# Fitting an antibody to an iron-sulfur protein

An asparagine sits among aspartates on an acidic helix of our target, a 2Fe-2S iron-sulfur cluster-binding protein from Cyanophyceae. The binder is an antibody Fv. Every structure and outcome here is a model's prediction, untested by experiment.

Target sequence: MSVNIKFVLPSGETFLLSGEEGESLLQLKQSYPSELNDLECACEGSLACSTCHVIVDKIHYPMTGEISDEENDMLDLAPKVTATSRLGCQVKLTKQLEGAIFTIPSNNRNTSLSSR

Starting design: VH: EVKLVESGGGLVQPGGSLRLSCATSGFLMFRRKFAWVRQPPGKALEWLAFISESGGPDTTDYSASVKGRFTISRDNSQSILYLQMNTLRAEDSATYYCARVSYSSRAAKYWGQGTLVTVSA VL: QVLMTQTPLSLPVSLGDQASISCRSSQSVLDSNGKNLVEWYLQKPGQSPKLLIYKNDNRFSGVPDRFSGSGSGTDFTLKISRVEAEDLGVYYCFQSHYGPSTFGGGTKLEIK

The two are predicted to dock like this:
Amino acid sequence: MSVNIKFVLPSGETFLLSGEEGESLLQLKQSYPSELNDLECACEGSLACSTCHVIVDKIHYPMTGEISDEENDMLDLAPKVTATSRLGCQVKLTKQLEGAIFTIPSNNRNTSLSSR
Amino acid sequence: EVKLVESGGGLVQPGGSLRLSCATSGFLMFRRKFAWVRQPPGKALEWLAFISESGGPDTTDYSASVKGRFTISRDNSQSILYLQMNTLRAEDSATYYCARVSYSSRAAKYWGQGTLVTVSA
Amino acid sequence: QVLMTQTPLSLPVSLGDQASISCRSSQSVLDSNGKNLVEWYLQKPGQSPKLLIYKNDNRFSGVPDRFSGSGSGTDFTLKISRVEAEDLGVYYCFQSHYGPSTFGGGTKLEIK
Repeated sequence: MSVNIKFVLPSGETFLLSGEEGESLLQLKQSYPSELNDLECACEGSLACSTCHVIVDKIHYPMTGEISDEENDMLDLAPKVTATSRLGCQVKLTKQLEGAIFTIPSNNRNTSLSSR
Repeated sequence: EVKLVESGGGLVQPGGSLRLSCATSGFLMFRRKFAWVRQPPGKALEWLAFISESGGPDTTDYSASVKGRFTISRDNSQSILYLQMNTLRAEDSATYYCARVSYSSRAAKYWGQGTLVTVSA
Repeated sequence: QVLMTQTPLSLPVSLGDQASISCRSSQSVLDSNGKNLVEWYLQKPGQSPKLLIYKNDNRFSGVPDRFSGSGSGTDFTLKISRVEAEDLGVYYCFQSHYGPSTFGGGTKLEIK
């Protein structure tokens, strides 16, 4: 059964995408590689990186399933983590996520901020 | 890496108050769950209090022995966990530990070194 | 409140022995996912407790494979296949299913 969701890119551009129940956001990225180019997913779901980091809207965040300690350990290393951050490879689509909004944070590590 | 350090223990009279601190580092505190555990000298461990991560439902939980007298709280900006202890009794004398607990259960994965509280007239 | 009853209170062993520690809960600690939420901790003399086993039968990171947990329903066991000097101390079982969570009374593993 398909689930319709929205991605907000670092540029502010948005995409309404359709995935299937049981697919992870990693699998969705694989179906929409051009649209989701900013969602890197370098470790391909192995919890060895944080490059699949997304920020989930507050309404749908409780519906994304439980977070493992391993996911939280990896998020400790990620930039721009919020209270509703997930690693997208760990989030599987369900009908409860219909209309959910996932924001891809910018990987902006501007080391000159303290010198400005 | 993960570090928890308790402080604020000491000698206090019955009926008095004391606030324990647990300085944390090596992780994002606001996403983590915590507990306080105590151990009277020569006796068993006693689980006391729990606090959930920030941004979700605010959940605290207490053992019957301390409910209404003790309050667990956190300051995420300073990365400090607190235990406010009021109406202290002799049986509250113990070493107090803070712990970071698992996300999927209340298993205490990381522990501080403990701080001693002595309640004596 | 869920009572966790540990036996024995003291377990004298020789190095190299197998050791077995029992824990009984006053009610089921099975969660909705079919997992028994029982933990085992070791507290060595002068140290803070450390986690050994979580969710009944999962070894925590860095715990040697000579430690194993088992059991179901209300009866749980920690086994040490070959006791080493570093294993000496007090073992606690713990239920993490109900709030408030509860420890067992402890079992002191000591040399004969």

Binder residues carry HC (heavy chain) or LC (light chain), numbered sequentially along each chain. Unprefixed residues belong to the target, like that asparagine, N72.

## The helix and neighbouring loops

HC G55 has no stable contact, while HC Y103 rests on I67 and hydrogen-bonds to D69 through its backbone. Does HC G55I+Y103K weaken or strengthen binding? It greatly weakens predicted binding. The model cannot place the antibody reliably, so contacts offer no explanation.

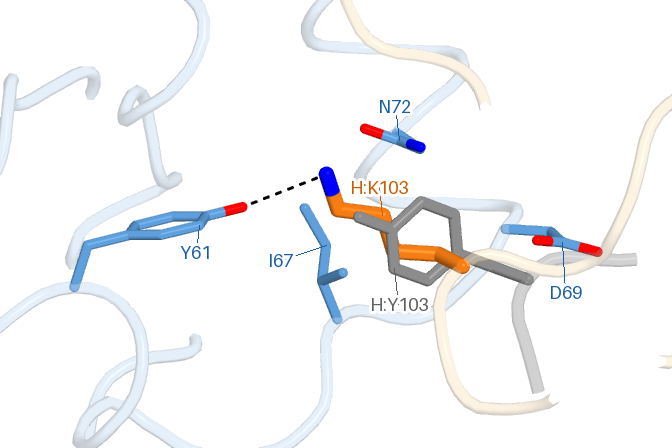
HC Y103K near Y61, I67, D69 and N72, with the old side chain gray, the new orange and the target blue. The close-ups each come from a single predicted structure, whose polar contacts are dashed; some don't hold up in repeat predictions, and the text doesn't count them.

HC R31 hydrogen-bonds to N72 and the backbones of T82, A83 and S85. How does replacing it and the tyrosine over I67, in HC R31L+Y103S, alter recognition? Predicted recognition improves greatly, making this the current lead. The leucine lies against L75 and V81. The serine keeps the backbone bond and adds hydrogen bonds to D69 and N72, suggesting that a small hydroxyl suits this polar spot.

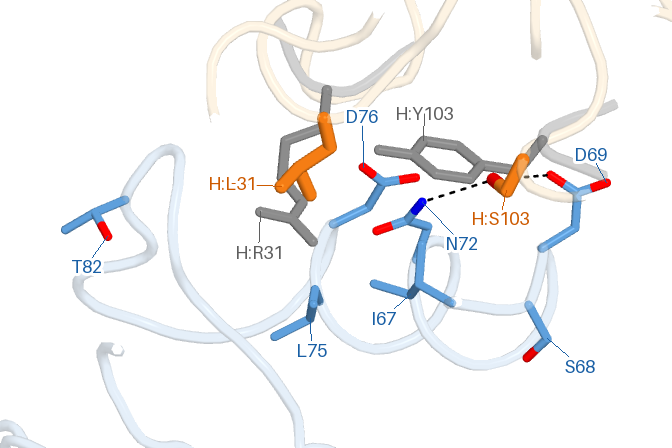
HC R31L+Y103S with I67, D69, N72 and L75.

HC L31 covers L75 and V81, while HC S54 and HC G55 only graze the area around A83. Does HC L31R+S54E+G55A hold the target more firmly than the current lead? Yes, the model predicts, and all three mutations carry forward. The arginine regains its hydrogen bonds, the glutamate meets A83, and the alanine meets Y61 and A83. Since the leucine is dispensable, the serine probably drove the previous gain.

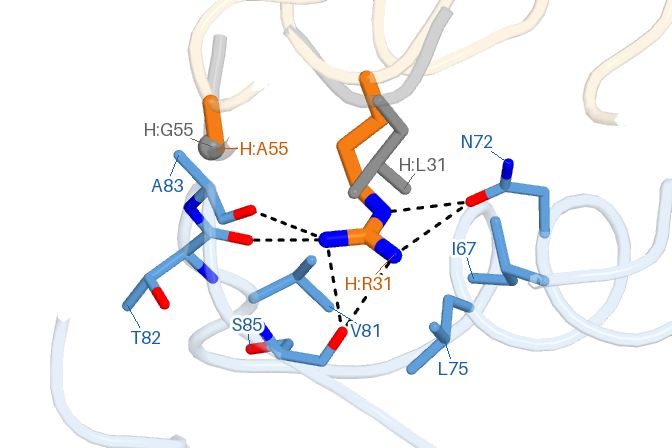
HC L31R+G55A with N72, T82, A83 and S85.

HC F30 lies across V81, T82 and A83, HC R31 bonds to the target's backbone, and HC S103 bonds to D69 and N72. Is HC F30Y+R31S+S103R a better binder? No, it is predicted to be far poorer. No dependable complex emerges, though losing two sets of hydrogen bonds is a plausible cause.

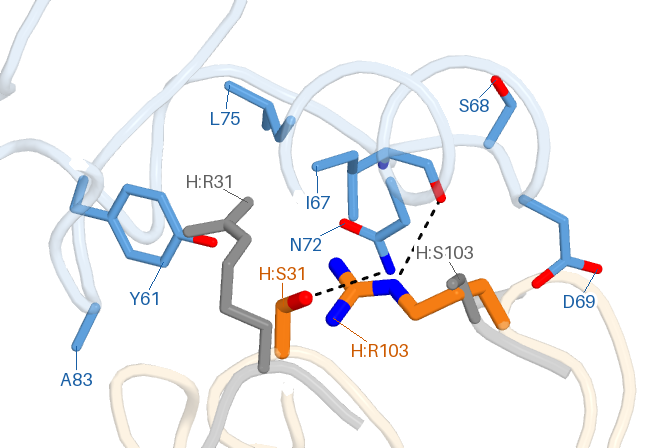
HC R31S+S103R with D69, N72 and A83.

## The acidic face and its margins

HC R32 forms salt bridges with D69, D73 and D76, and LC N33 hydrogen-bonds to E66. Does HC R32T + LC N33F strengthen or weaken binding? Predicted binding weakens sharply. The threonine has no lasting contact and the phenylalanine only skims E66. HC R100 picks up D76, apparently too little to replace an arginine spanning several acids.

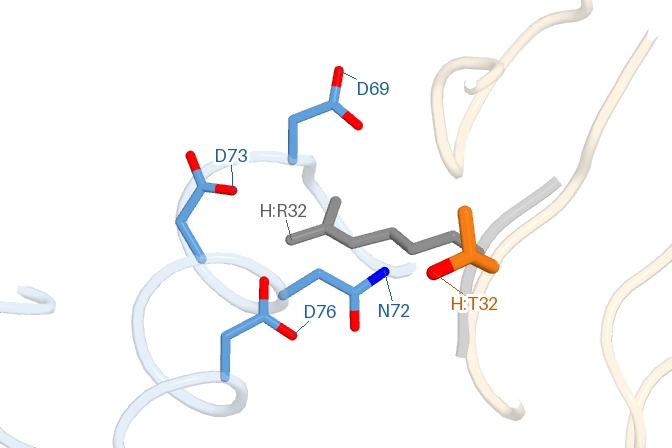
HC R32T with D69, N72, D73 and D76.

What happens to recognition with HC F30L+R31Y+S103R, which replaces the ring over V81, the arginine reaching S85 and the serine bonded to D69? It is predicted to worsen greatly. The antibody's placement is uncertain, so no single mutation can be blamed.

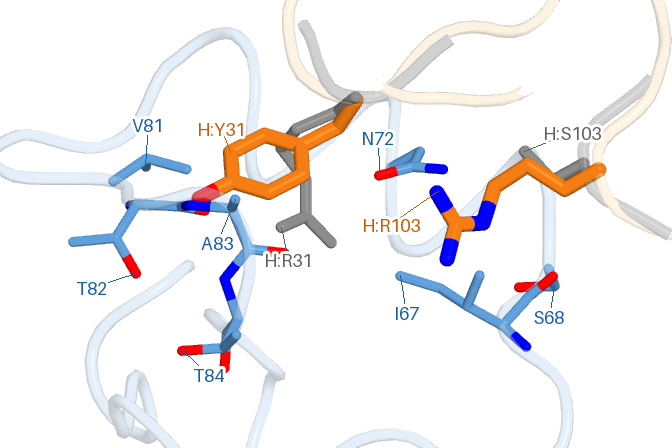
HC R31Y+S103R, laid onto the earlier design's pose, with I67, N72, T82 and A83.

HC F27 just brushes D76, and HC E54 leans on A83. Does HC F27N+E54L leave the target more firmly bound? No, much less firmly in the model. The asparagine still brushes D76, the leucine hardly reaches A83, and HC F30 loses V81. These small shifts explain little, though the phenylalanine may have supported its own loop.

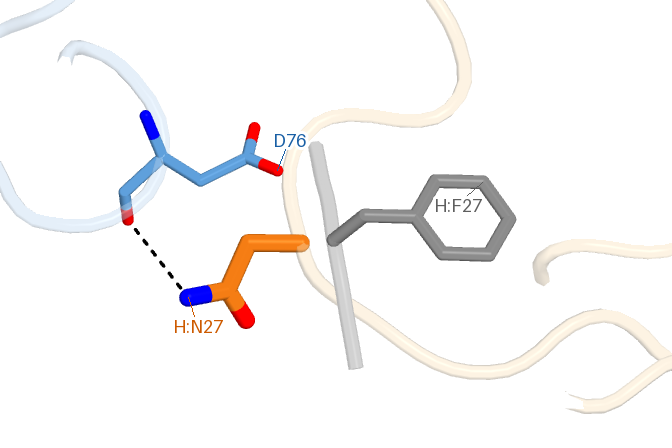
HC F27N beside D76.

HC R31 bonds to the loop around A83, HC E54 touches A83, and HC S103 bonds to D69 and N72. Does HC R31L+E54G+S103G make a better binder? No, the prediction is far poorer. The leucine returns to L75 and V81, HC G54 nearly loses A83, and HC G103 keeps only its backbone bond. HC R100 also releases D73. Leucine served in an earlier lead, so suspicion falls on the glycines, which remove side chains and can loosen loops.

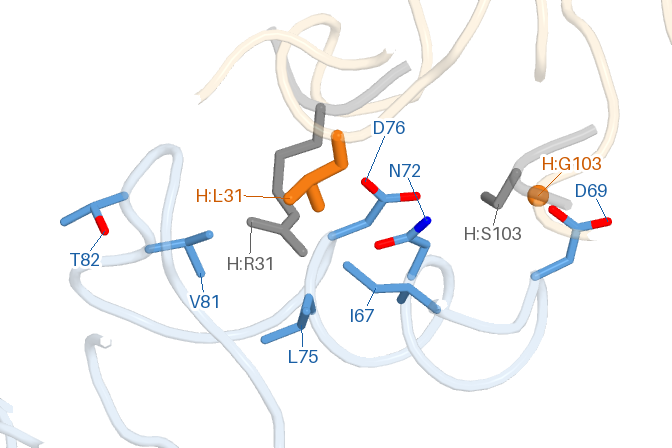
HC R31L+S103G with D69, N72, L75 and V81.

## Around Y61 and E66

HC S52 and HC G56 have no regular target partner, while HC S104 hydrogen-bonds to E66. Is binding weaker or stronger with HC S52K+G56Y+S104T? Stronger, by prediction, and this becomes the current lead. The tyrosine settles against Y61 and P62, the threonine touches E66 without the hydrogen bond, and the lysine makes no lasting contact. Ring stacking is the likeliest benefit, although this round does not isolate it.

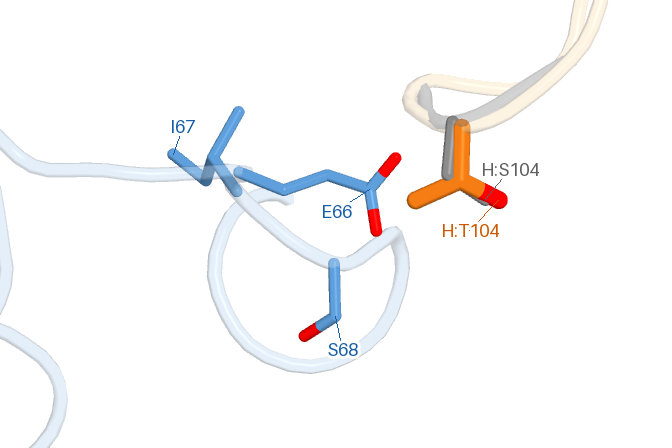
HC S104T with E66, I67 and S68.

HC R31 bonds to N72 and the loop beyond, HC Y56 covers Y61 and P62, and LC N33 now only grazes E66. How does HC R31S+Y56N + LC N33L change recognition? Modelled recognition falls steeply. The serine merely skims N72 and D76, and neither other newcomer holds a contact. Both HC replacements seem too short to reach the former partners.

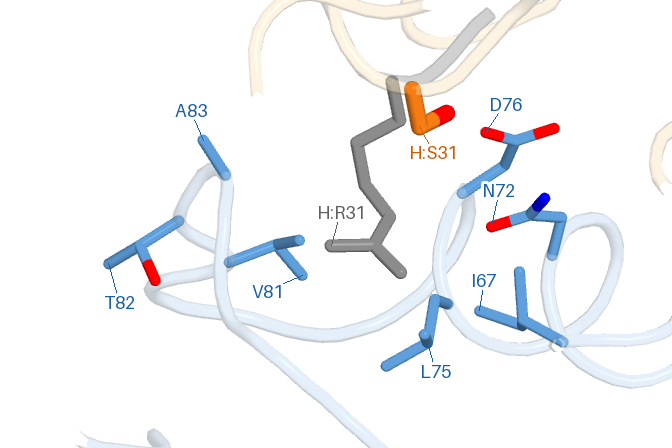
HC R31S with N72, D76, T82 and A83.

## The aspartates and the V81 patch

HC F30 spans V81 to A83, HC R32 bridges the aspartates, and HC T104 touches E66. Is the grip firmer with HC F30H+R32H+T104R? No, it is predicted to be much looser. HC H30 retains only A83, and HC H32 touches N72 and hydrogen-bonds to D76 but forms no salt bridges. HC R104 gains bonds to the backbones of E66 and I67, yet these apparently cannot offset a shorter, mostly neutral residue facing the acids.

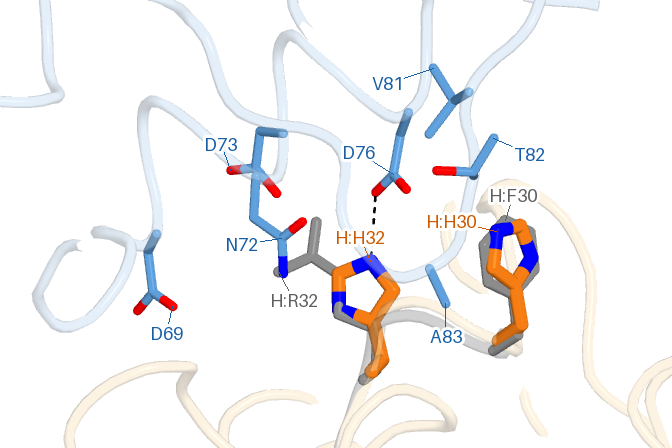
HC R32H+F30H with D69, D73, D76, V81 and A83.

Is HC R32A+S103K+T104V, which replaces the arginine facing the aspartates, the serine at D69 and the threonine at E66, the better binder? No, it is expected to be far worse. The model finds no trustworthy arrangement, perhaps because both salt bridges and hydrogen bonds are sacrificed.

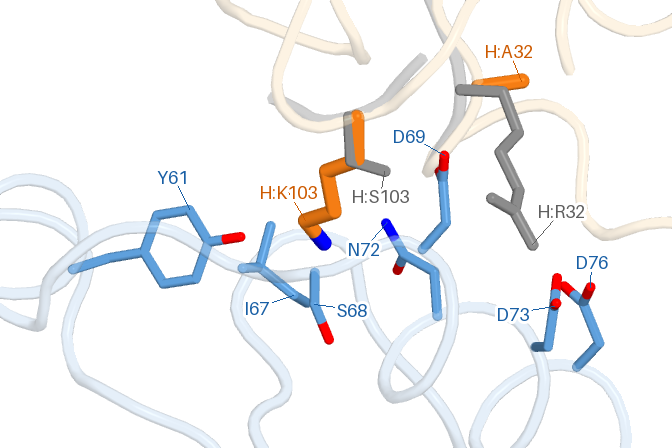
HC S103K+R32A, laid onto the earlier design's pose, with D69, N72, D73 and D76.

HC Y56 meets Y61 and P62, HC R100 pairs with D73, and HC S102 hydrogen-bonds to D69. Does HC Y56W+R100W+S102Y weaken or strengthen binding? It weakens predicted binding considerably. HC W56 keeps only P62, HC W100 finds no partner, and HC Y102 touches D69 without bonding. HC L28 also loses D76 and V81. Bulky rings seem poor substitutes for polar groups facing these acids.

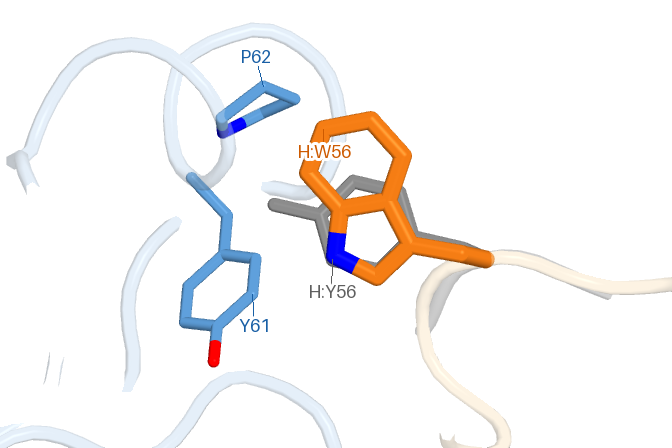
HC Y56W with Y61 and P62.

How does HC F30L+Y56R+R100D affect recognition, replacing the rings over V81 and Y61 and the partner of D73? Predicted recognition is much worse. HC L30 reaches only A83, HC R56 scarcely meets P62, and HC D100 loses D73, which probably repels it. New bonds from HC S103 to the target's backbone do not rescue the design.

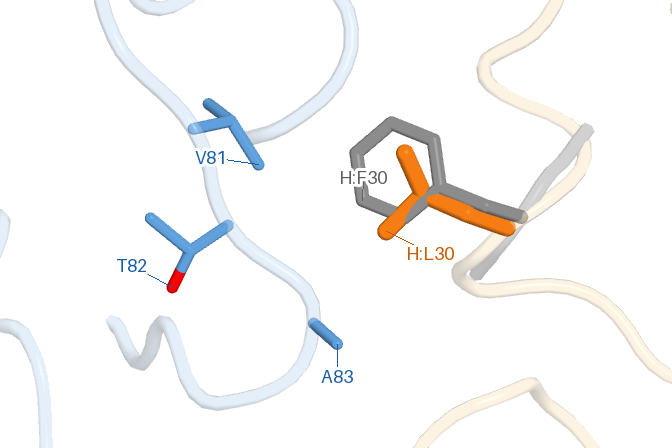
HC F30L with V81, T82 and A83.

## What this target wants

The best design comes from the ninth round and carries HC S52K+S54E+G55A+G56Y+Y103S+S104T. It is predicted to bind far better than the start, with a confidently modelled interface.

Final design: VH: EVKLVESGGGLVQPGGSLRLSCATSGFLMFRRKFAWVRQPPGKALEWLAFIKEEAYPDTTDYSASVKGRFTISRDNSQSILYLQMNTLRAEDSATYYCARVSSTSRAAKYWGQGTLVTVSA VL: QVLMTQTPLSLPVSLGDQASISCRSSQSVLDSNGKNLVEWYLQKPGQSPKLLIYKNDNRFSGVPDRFSGSGSGTDFTLKISRVEAEDLGVYYCFQSHYGPSTFGGGTKLEIK

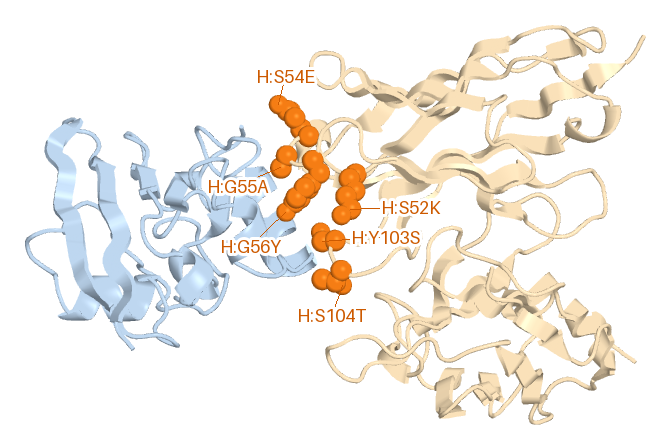
The final complex, with the target pale blue, the binder pale orange and changed side chains as orange spheres.

The predictions favor arginines at HC R32 and HC R100 against D69, D73 and D76, supported by HC K109, and small hydroxyls at HC S102 and HC S103 for hydrogen bonds to the helix. HC R31 ties N72 to the backbone around A83, although leucine can serve there. At the edges, they favor HC L28 and the ring of HC F30 over V81, HC E54 and the small HC A55 against A83, and HC Y56 over Y61 and P62.

They argue against removing or reversing positive charge opposite the aspartates, putting long side chains or glycine at HC position 103, and replacing HC F27, HC F30 or HC Y56. Because mutations always came in groups, each single-position preference remains an inference.